Swapping side chains on a nanobody against a STAS domain protein

The target is a STAS domain-containing protein from Pseudomonadota, and the sequence used here may be just one domain of it.

Target sequence: MLVLPATVGISDARDVLRLLKQALVREPADQLVIDAGGLHDFDSSVLAVLLECRRLAQASGRSFAMRSPPSRLSQLARLHGVQELLGLNGEPAASVAPA

The binder is a 126-residue nanobody (VHH), numbered sequentially along the chain rather than by an antibody scheme.

Starting design: QVQLVESGGGLVQPGGSLRLSCAASGFTFSKYDMNWVRQPPGKGLEWVSGILGSGGPTTYADSVEGRFTIIRDNDKKMVYLQMTSLKTEDTAVYYCAKDKDEGGAGADIEDLEISEGQGTQVTVSS

A model of the two together, with the target as the first chain:
Amino acid sequence: MLVLPATVGISDARDVLRLLKQALVREPADQLVIDAGGLHDFDSSVLAVLLECRRLAQASGRSFAMRSPPSRLSQLARLHGVQELLGLNGEPAASVAPA
Amino acid sequence: QVQLVESGGGLVQPGGSLRLSCAASGFTFSKYDMNWVRQPPGKGLEWVSGILGSGGPTTYADSVEGRFTIIRDNDKKMVYLQMTSLKTEDTAVYYCAKDKDEGGAGADIEDLEISEGQGTQVTVSS
Repeated sequence: MLVLPATVGISDARDVLRLLKQALVREPADQLVIDAGGLHDFDSSVLAVLLECRRLAQASGRSFAMRSPPSRLSQLARLHGVQELLGLNGEPAASVAPA
Repeated sequence: QVQLVESGGGLVQPGGSLRLSCAASGFTFSKYDMNWVRQPPGKGLEWVSGILGSGGPTTYADSVEGRFTIIRDNDKKMVYLQMTSLKTEDTAVYYCAKDKDEGGAGADIEDLEISEGQGTQVTVSS
């Protein structure tokens, strides 16, 4: 699992991806989970970072999932047409999982 | 010379909490990614968690997800592992580890510079 920091912008992309690459090698798992529960400051560059995380997960034979995405992140993904790719396609945690 | 000194382990019941500490010296602490690894009884080393030199994102093994939190304090040159909801499977000797290269170039657990000390024992038992 990778936990996003409170702020993710273009200057954070390298750090997120570097740590992800380390974790993918060190943890044998079937799924990469990105926890966004602490994320509150971001722009559209976060979508590019998450799409690359998804690509790296798939290249390593893992499924990709988001946990606790803020509603603003899901709205931003929808605006840029990547909501389904990131698994943010209107399945809020409250509707499909206990709060 | 790189020194990593672990402390904070102990005996705890299932569901309990502990906070492990790692004091680091002998290198430019903020330039290196830090990790926790553990060795369960009769098993090899297992990677637990990692954090970048700059802080920011953190990573966790699936077995500890949602229960453990890695924290660093670059001013004090400390790394912590906050453990909650402990299980008997978490019983192990815990070691602090530094990535061998600046910026975390190493990939495998063998590319970590693991503490040469005794580690800190965590025992979860009813």

The site on the target has two main parts. A helix presents charged and polar residues, including D15, R18, Q22 and R26, around the nonpolar V16, L19 and A23. Beside it, M1, L2 and V3 form a strand whose backbone is available for hydrogen bonding.

All structures and binding outcomes here are computer predictions, not measurements. Each variant is made from the baseline, the best design so far, and its swaps carry forward only if it outranks that baseline.

The first variant combines D33E and G56L. The binder's D33 forms a salt bridge with the target's R18 and a hydrogen bond to Q22, while G56 only grazes P5. With both swaps in place, the target is predicted to be engaged far worse than by the baseline, and no reliable bound arrangement emerges. Glutamate may overshoot the partners that aspartate reaches, or leucine may strain a loop that relies on glycine, but the two effects cannot be separated.

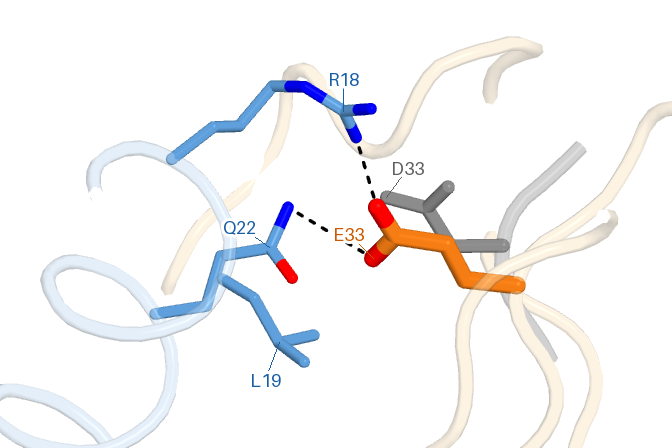
D33E, with the old side chain in gray, the new one in orange, and target residues R18, L19 and Q22 in blue. In every panel, a dashed line is a polar contact in that particular model; only those that persist from model to model count as bonds in the text.

D108T removes a negative charge from a binder residue that lightly brushes the target's V25 and R26. The computed verdict is essentially unchanged binding, so the baseline stays. Threonine makes the same faint contacts, which suggests that this charge contributes little.

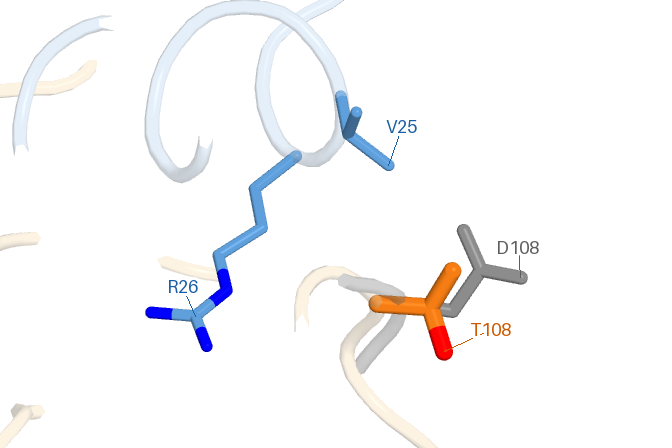
D108T beside target residues V25 and R26.

The next variant pairs D108T with G103D, at a glycine whose backbone hydrogen bonds to the target's R18. Our model estimates that the pair leaves binding about the same, and neither swap is kept. D103 retains the backbone bond, which needs no particular side chain. T108 now rests against the target's V25, while the binder's D99 loses a hydrogen bond to Q22. These changes may be minor, or they may cancel.

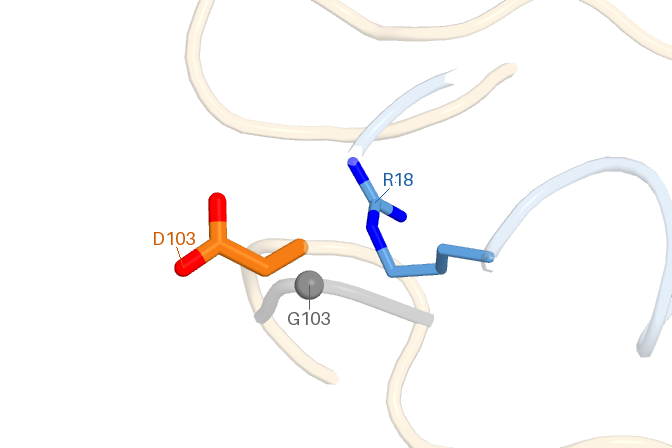
G103D beside target residue R18.

T58V replaces a hydroxyl with a methyl group where the binder's backbone hydrogen bonds to that of the target's V3. The modeled complex suggests that this loosens binding relative to the baseline. Valine keeps the backbone bond and adds packing against V3, so the contacts do not explain the loss. Threonine's polar hydroxyl may suit this strand edge better.

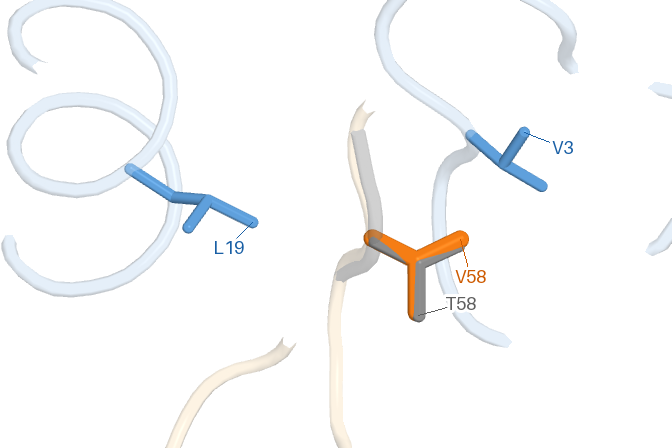
T58V beside target residues V3 and L19.

D33S and P57F come together. The binder's D33 holds R18 and Q22 on the target helix, and P57 lies against the target's P5, V16 and L19. With these swaps, predicted engagement is far poorer than the baseline's, and the model cannot place the binder with confidence. Serine cannot form a salt bridge, and phenylalanine is larger and frees the backbone that proline restrains. This variant alone cannot tell us which change matters.

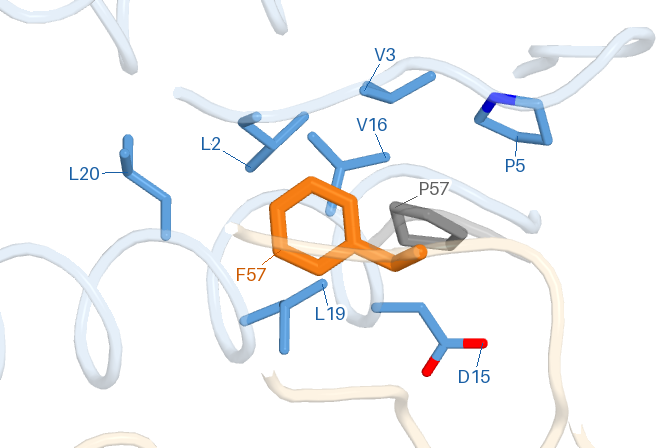
P57F, overlaid on the baseline pose, among target residues including P5, V16 and L19.

L52W puts the largest side chain where the binder's leucine meets D15, R18 and L19 of the target helix. The predicted verdict is greatly reduced binding. There is no trustworthy pose from which to read new contacts, but a reasonable inference is that tryptophan's rigid double ring does not fit so close to the helix.

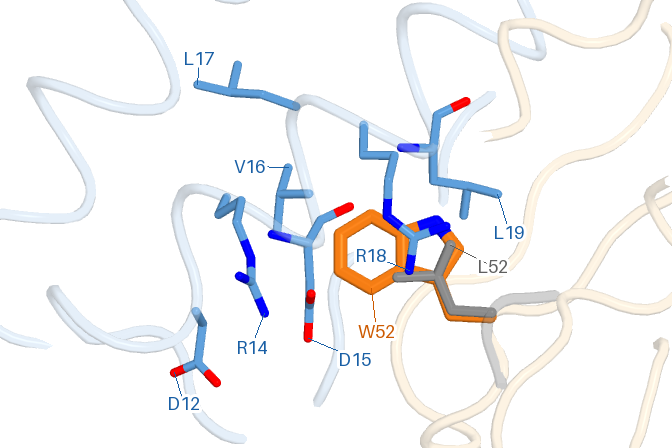
L52W, overlaid on the baseline pose, with target residues including D15, R18 and L19.

D33W and G103K alter two binder residues that touch the target's R18, one through a salt bridge and the other through its backbone. Our model estimates that together they sharply diminish binding, and it settles on no convincing complex. Trading an acid for a bulky ring and adding a positive charge near an arginine are both plausible causes.

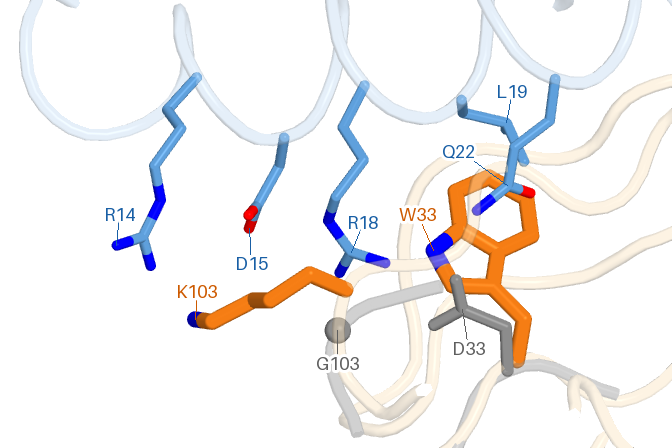
D33W and G103K, overlaid on the baseline pose, with target residues including R14, R18 and Q22.

Another variant joins S54G to G103D. The binder's S54 hydrogen bonds to the target's D15, and G103 makes its backbone bond to R18. The modeled complex suggests that the pair tightens binding, and both swaps enter the baseline. G54 has no lasting target contact, D103 only skims R18, and the binder's D99 loses its bond to Q22, so the contacts do not account for the gain. Glycine may let its loop relax, and aspartate may complement the arginine-rich helix. Neither swap is tested alone, so the credit stays with the pair.

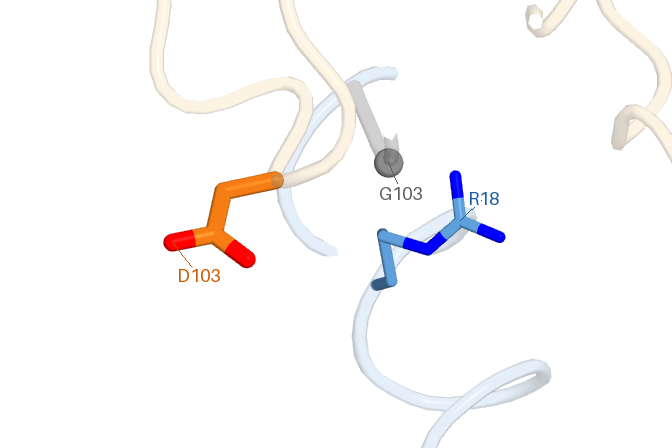
G103D beside target residue R18, with the earlier binder overlaid on the variant's pose.

E102D shortens an acidic binder side chain that has no consistent contact with the target. With it in place, the target is expected to be engaged about as well as by the baseline, and E102 stays. The aspartate just reaches the target's R18. Keeping the same charge at the rim of the interface probably changes little.

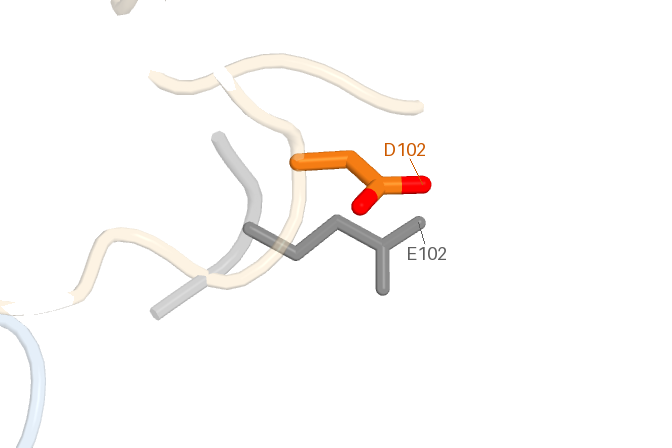
E102D, with no target residue near enough to be drawn.

T58Y brings an aromatic ring to the binder position that pairs with the backbone of the target's V3. The computed verdict is much weaker binding. Tyrosine preserves the backbone bond and leans on V3, but contacts shift elsewhere. The binder's Y60 gains packing with M1 and D99 regains its bond to Q22, while P57 loses V16 and E65 loses both its M1 contact and its salt bridge with the target's R67. The ring may nudge the binder out of position. Taken with valine, it suggests that position 58 prefers a side chain both small and polar.

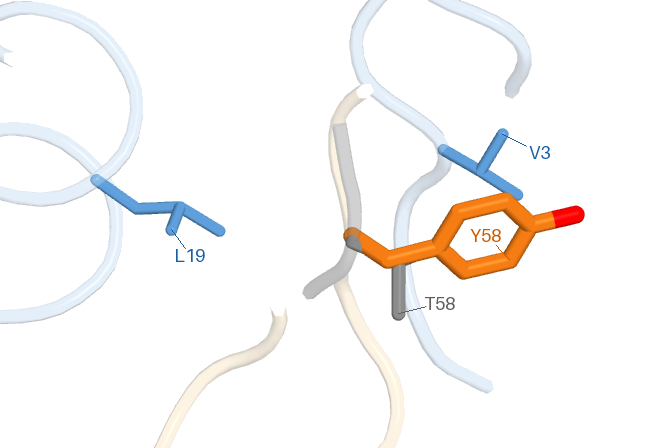
T58Y beside target residues V3 and L19.

I109L moves the branch point of a nonpolar binder residue in glancing contact with the target's R26. Our model estimates no real change in binding, and the swap is set aside. Leucine makes no persistent target contact, so the original touch was probably worth little.

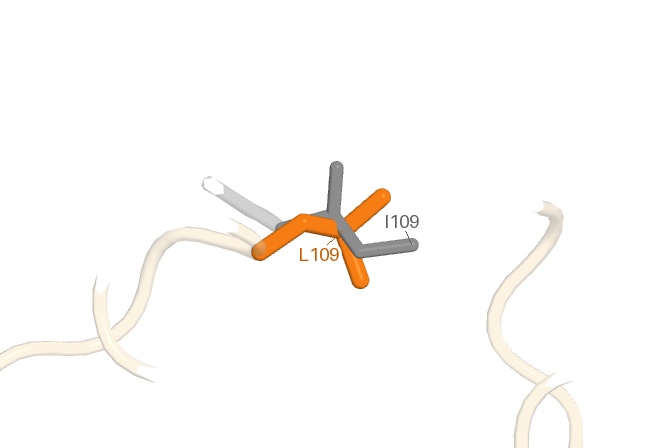
I109L, with no target residue within drawing range.

D33R and D99H replace two binder acids, which form salt bridges with the target's R18 and R26 respectively. The modeling suggests that binding is far looser than the baseline's, and it yields no dependable pose. Arginine would face a like charge, and histidine, mostly neutral, is a poor substitute for a carboxylate. Every variant that changes D33 has so far fared badly, though always alongside a second swap.

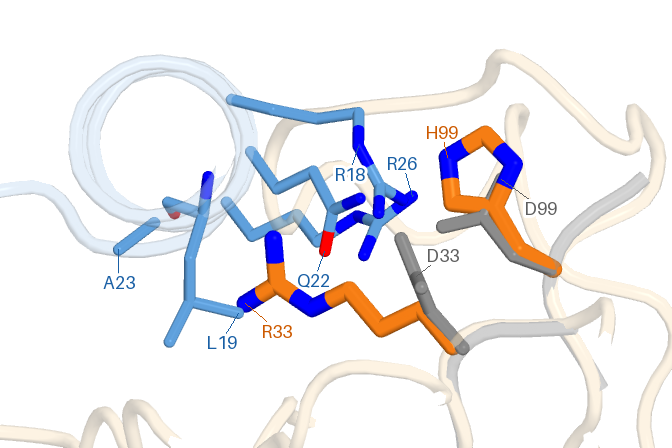
D33R and D99H, overlaid on the baseline pose, with target residues including R18, Q22 and R26.

P57F now appears alone, at the proline that covers the target's P5, V16 and L19. With phenylalanine in place, predicted engagement roughly matches the baseline's, so proline stays. The ring contacts the target's L2, L4, P5, V8, D12 and V16, while the binder's D33 loses its hydrogen bond to Q22. Broader packing may be offset by that loss. The result also points to D33S as the likelier problem in the earlier pairing, although the baseline has changed since then.

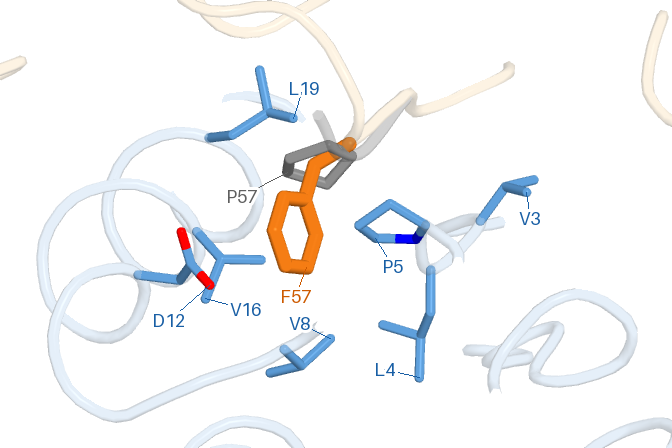
P57F among target residues including L4, P5, V8, D12 and V16.

D99E lengthens by one methylene group the binder acid that forms a salt bridge with the target's R26. The predicted verdict is greatly improved binding, and E99 joins the baseline. Glutamate makes a salt bridge with the same arginine, so the gain involves no new partner. The longer, more flexible side chain probably meets R26 with better geometry or less strain.

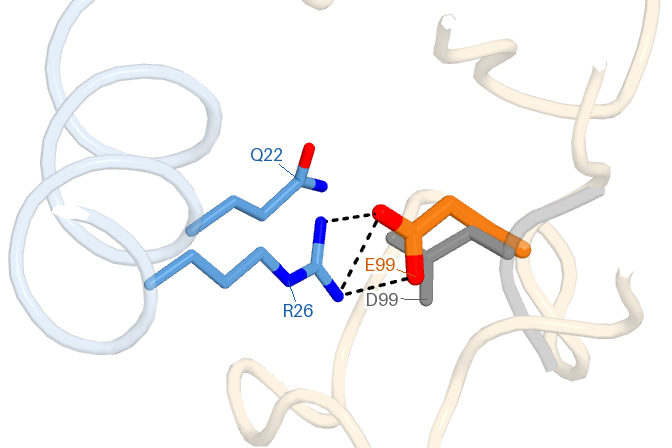
D99E beside target residues Q22 and R26.

T59Y enlarges a binder residue that sits between the target's strand and helix, against L2, L19 and A23. Our model estimates that binding is about unchanged, and threonine is retained. Tyrosine keeps those contacts and extends to the target's M1 and L32. The binder's P57 also gains packing with D15, and D62 gains a backbone hydrogen bond to E27. The cost of accommodating the ring may cancel what these additions bring.

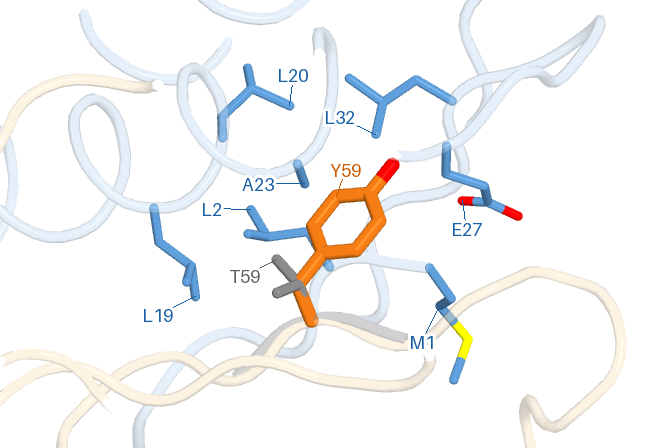
T59Y among target residues including M1, L2, L19, A23 and L32.

T59L offers the same L2, L19 and A23 patch a purely nonpolar side chain in place of threonine. The modeled complex suggests that this loosens binding greatly. Leucine touches the same residues and the binder's D62 gains packing with the target's E27, but the binder's W47 loses its hold on A23 and E27. Size alone is an unlikely cause, since tyrosine is tolerated. Leucine's shape may disturb W47, or the hydroxyl shared by threonine and tyrosine may matter.

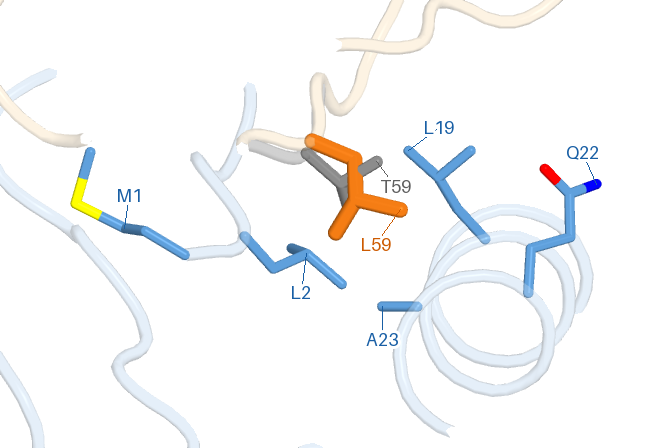
T59L among target residues including L2, L19 and A23.

L52G removes the binder side chain that lies against the target's D15, R18 and L19. With glycine in place, the target is predicted to be engaged better than by the baseline, and the swap is kept. G52 only grazes L19. Elsewhere, the binder's P57 gains packing with D15, and D62 gains both packing and a backbone hydrogen bond with E27, while D103 loses a backbone bond to R18 that it makes in the preceding baseline. Considering tryptophan's poor showing here, less bulk may let the binder settle more comfortably against the helix.

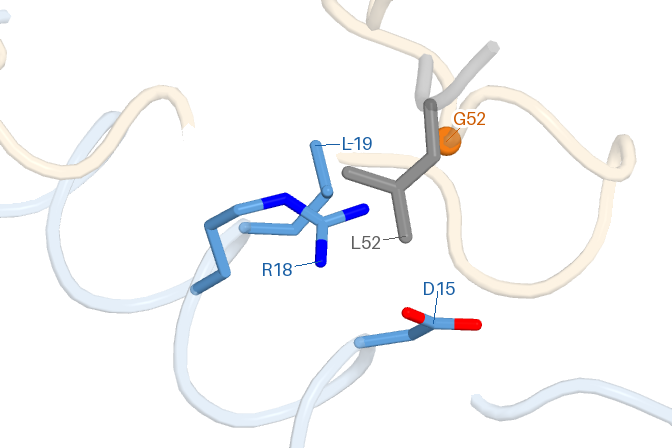
L52G beside target residues D15, R18 and L19.

The best design overall carries L52G, S54G, D99E and G103D, and it is predicted to bind far better than the start.

Final design: QVQLVESGGGLVQPGGSLRLSCAASGFTFSKYDMNWVRQPPGKGLEWVSGIGGGGGPTTYADSVEGRFTIIRDNDKKMVYLQMTSLKTEDTAVYYCAKEKDEDGAGADIEDLEISEGQGTQVTVSS

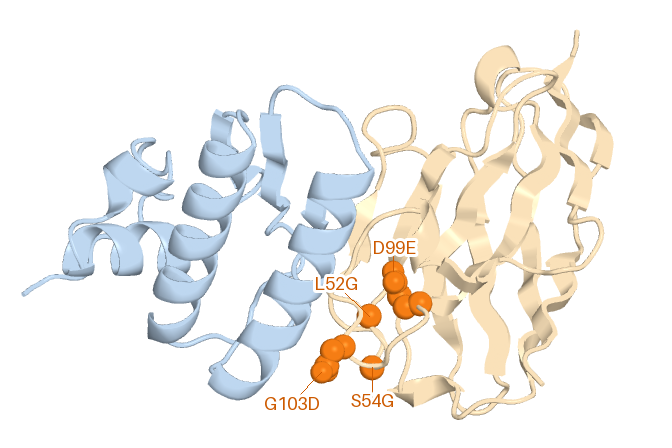
The whole final complex, with the target in pale blue, the binder in pale orange, and the side chains that differ from the start as orange spheres.

Against this target, the predictions favor acids facing the arginines. In the final model, the binder's D33 pairs with R18, E99 with R26, D103 with R14 and E65 with R67. Reach appears to matter as well as charge, since glutamate ranks far above aspartate at position 99. Backbone hydrogen bonds add to this, tying the binder's T58 and Y60 to V3 and M1 of the target strand, and its G104 and A107 to Q22 and R26 of the helix.

Much of the packing comes from the binder's W47, P57 and T59. The predictions favor a small polar threonine at 58, and they accept proline or phenylalanine at 57 and threonine or tyrosine at 59. They prefer glycine at 52, and glycine at 54 together with aspartate at 103, while modest swaps at 102, 108 and 109 make little difference. They argue against tryptophan at 52, valine or tyrosine at 58, leucine at 59 and, on the evidence of paired swaps only, replacing D33. Overall, they reward well-placed charges and room beside the helix more than added contact surface.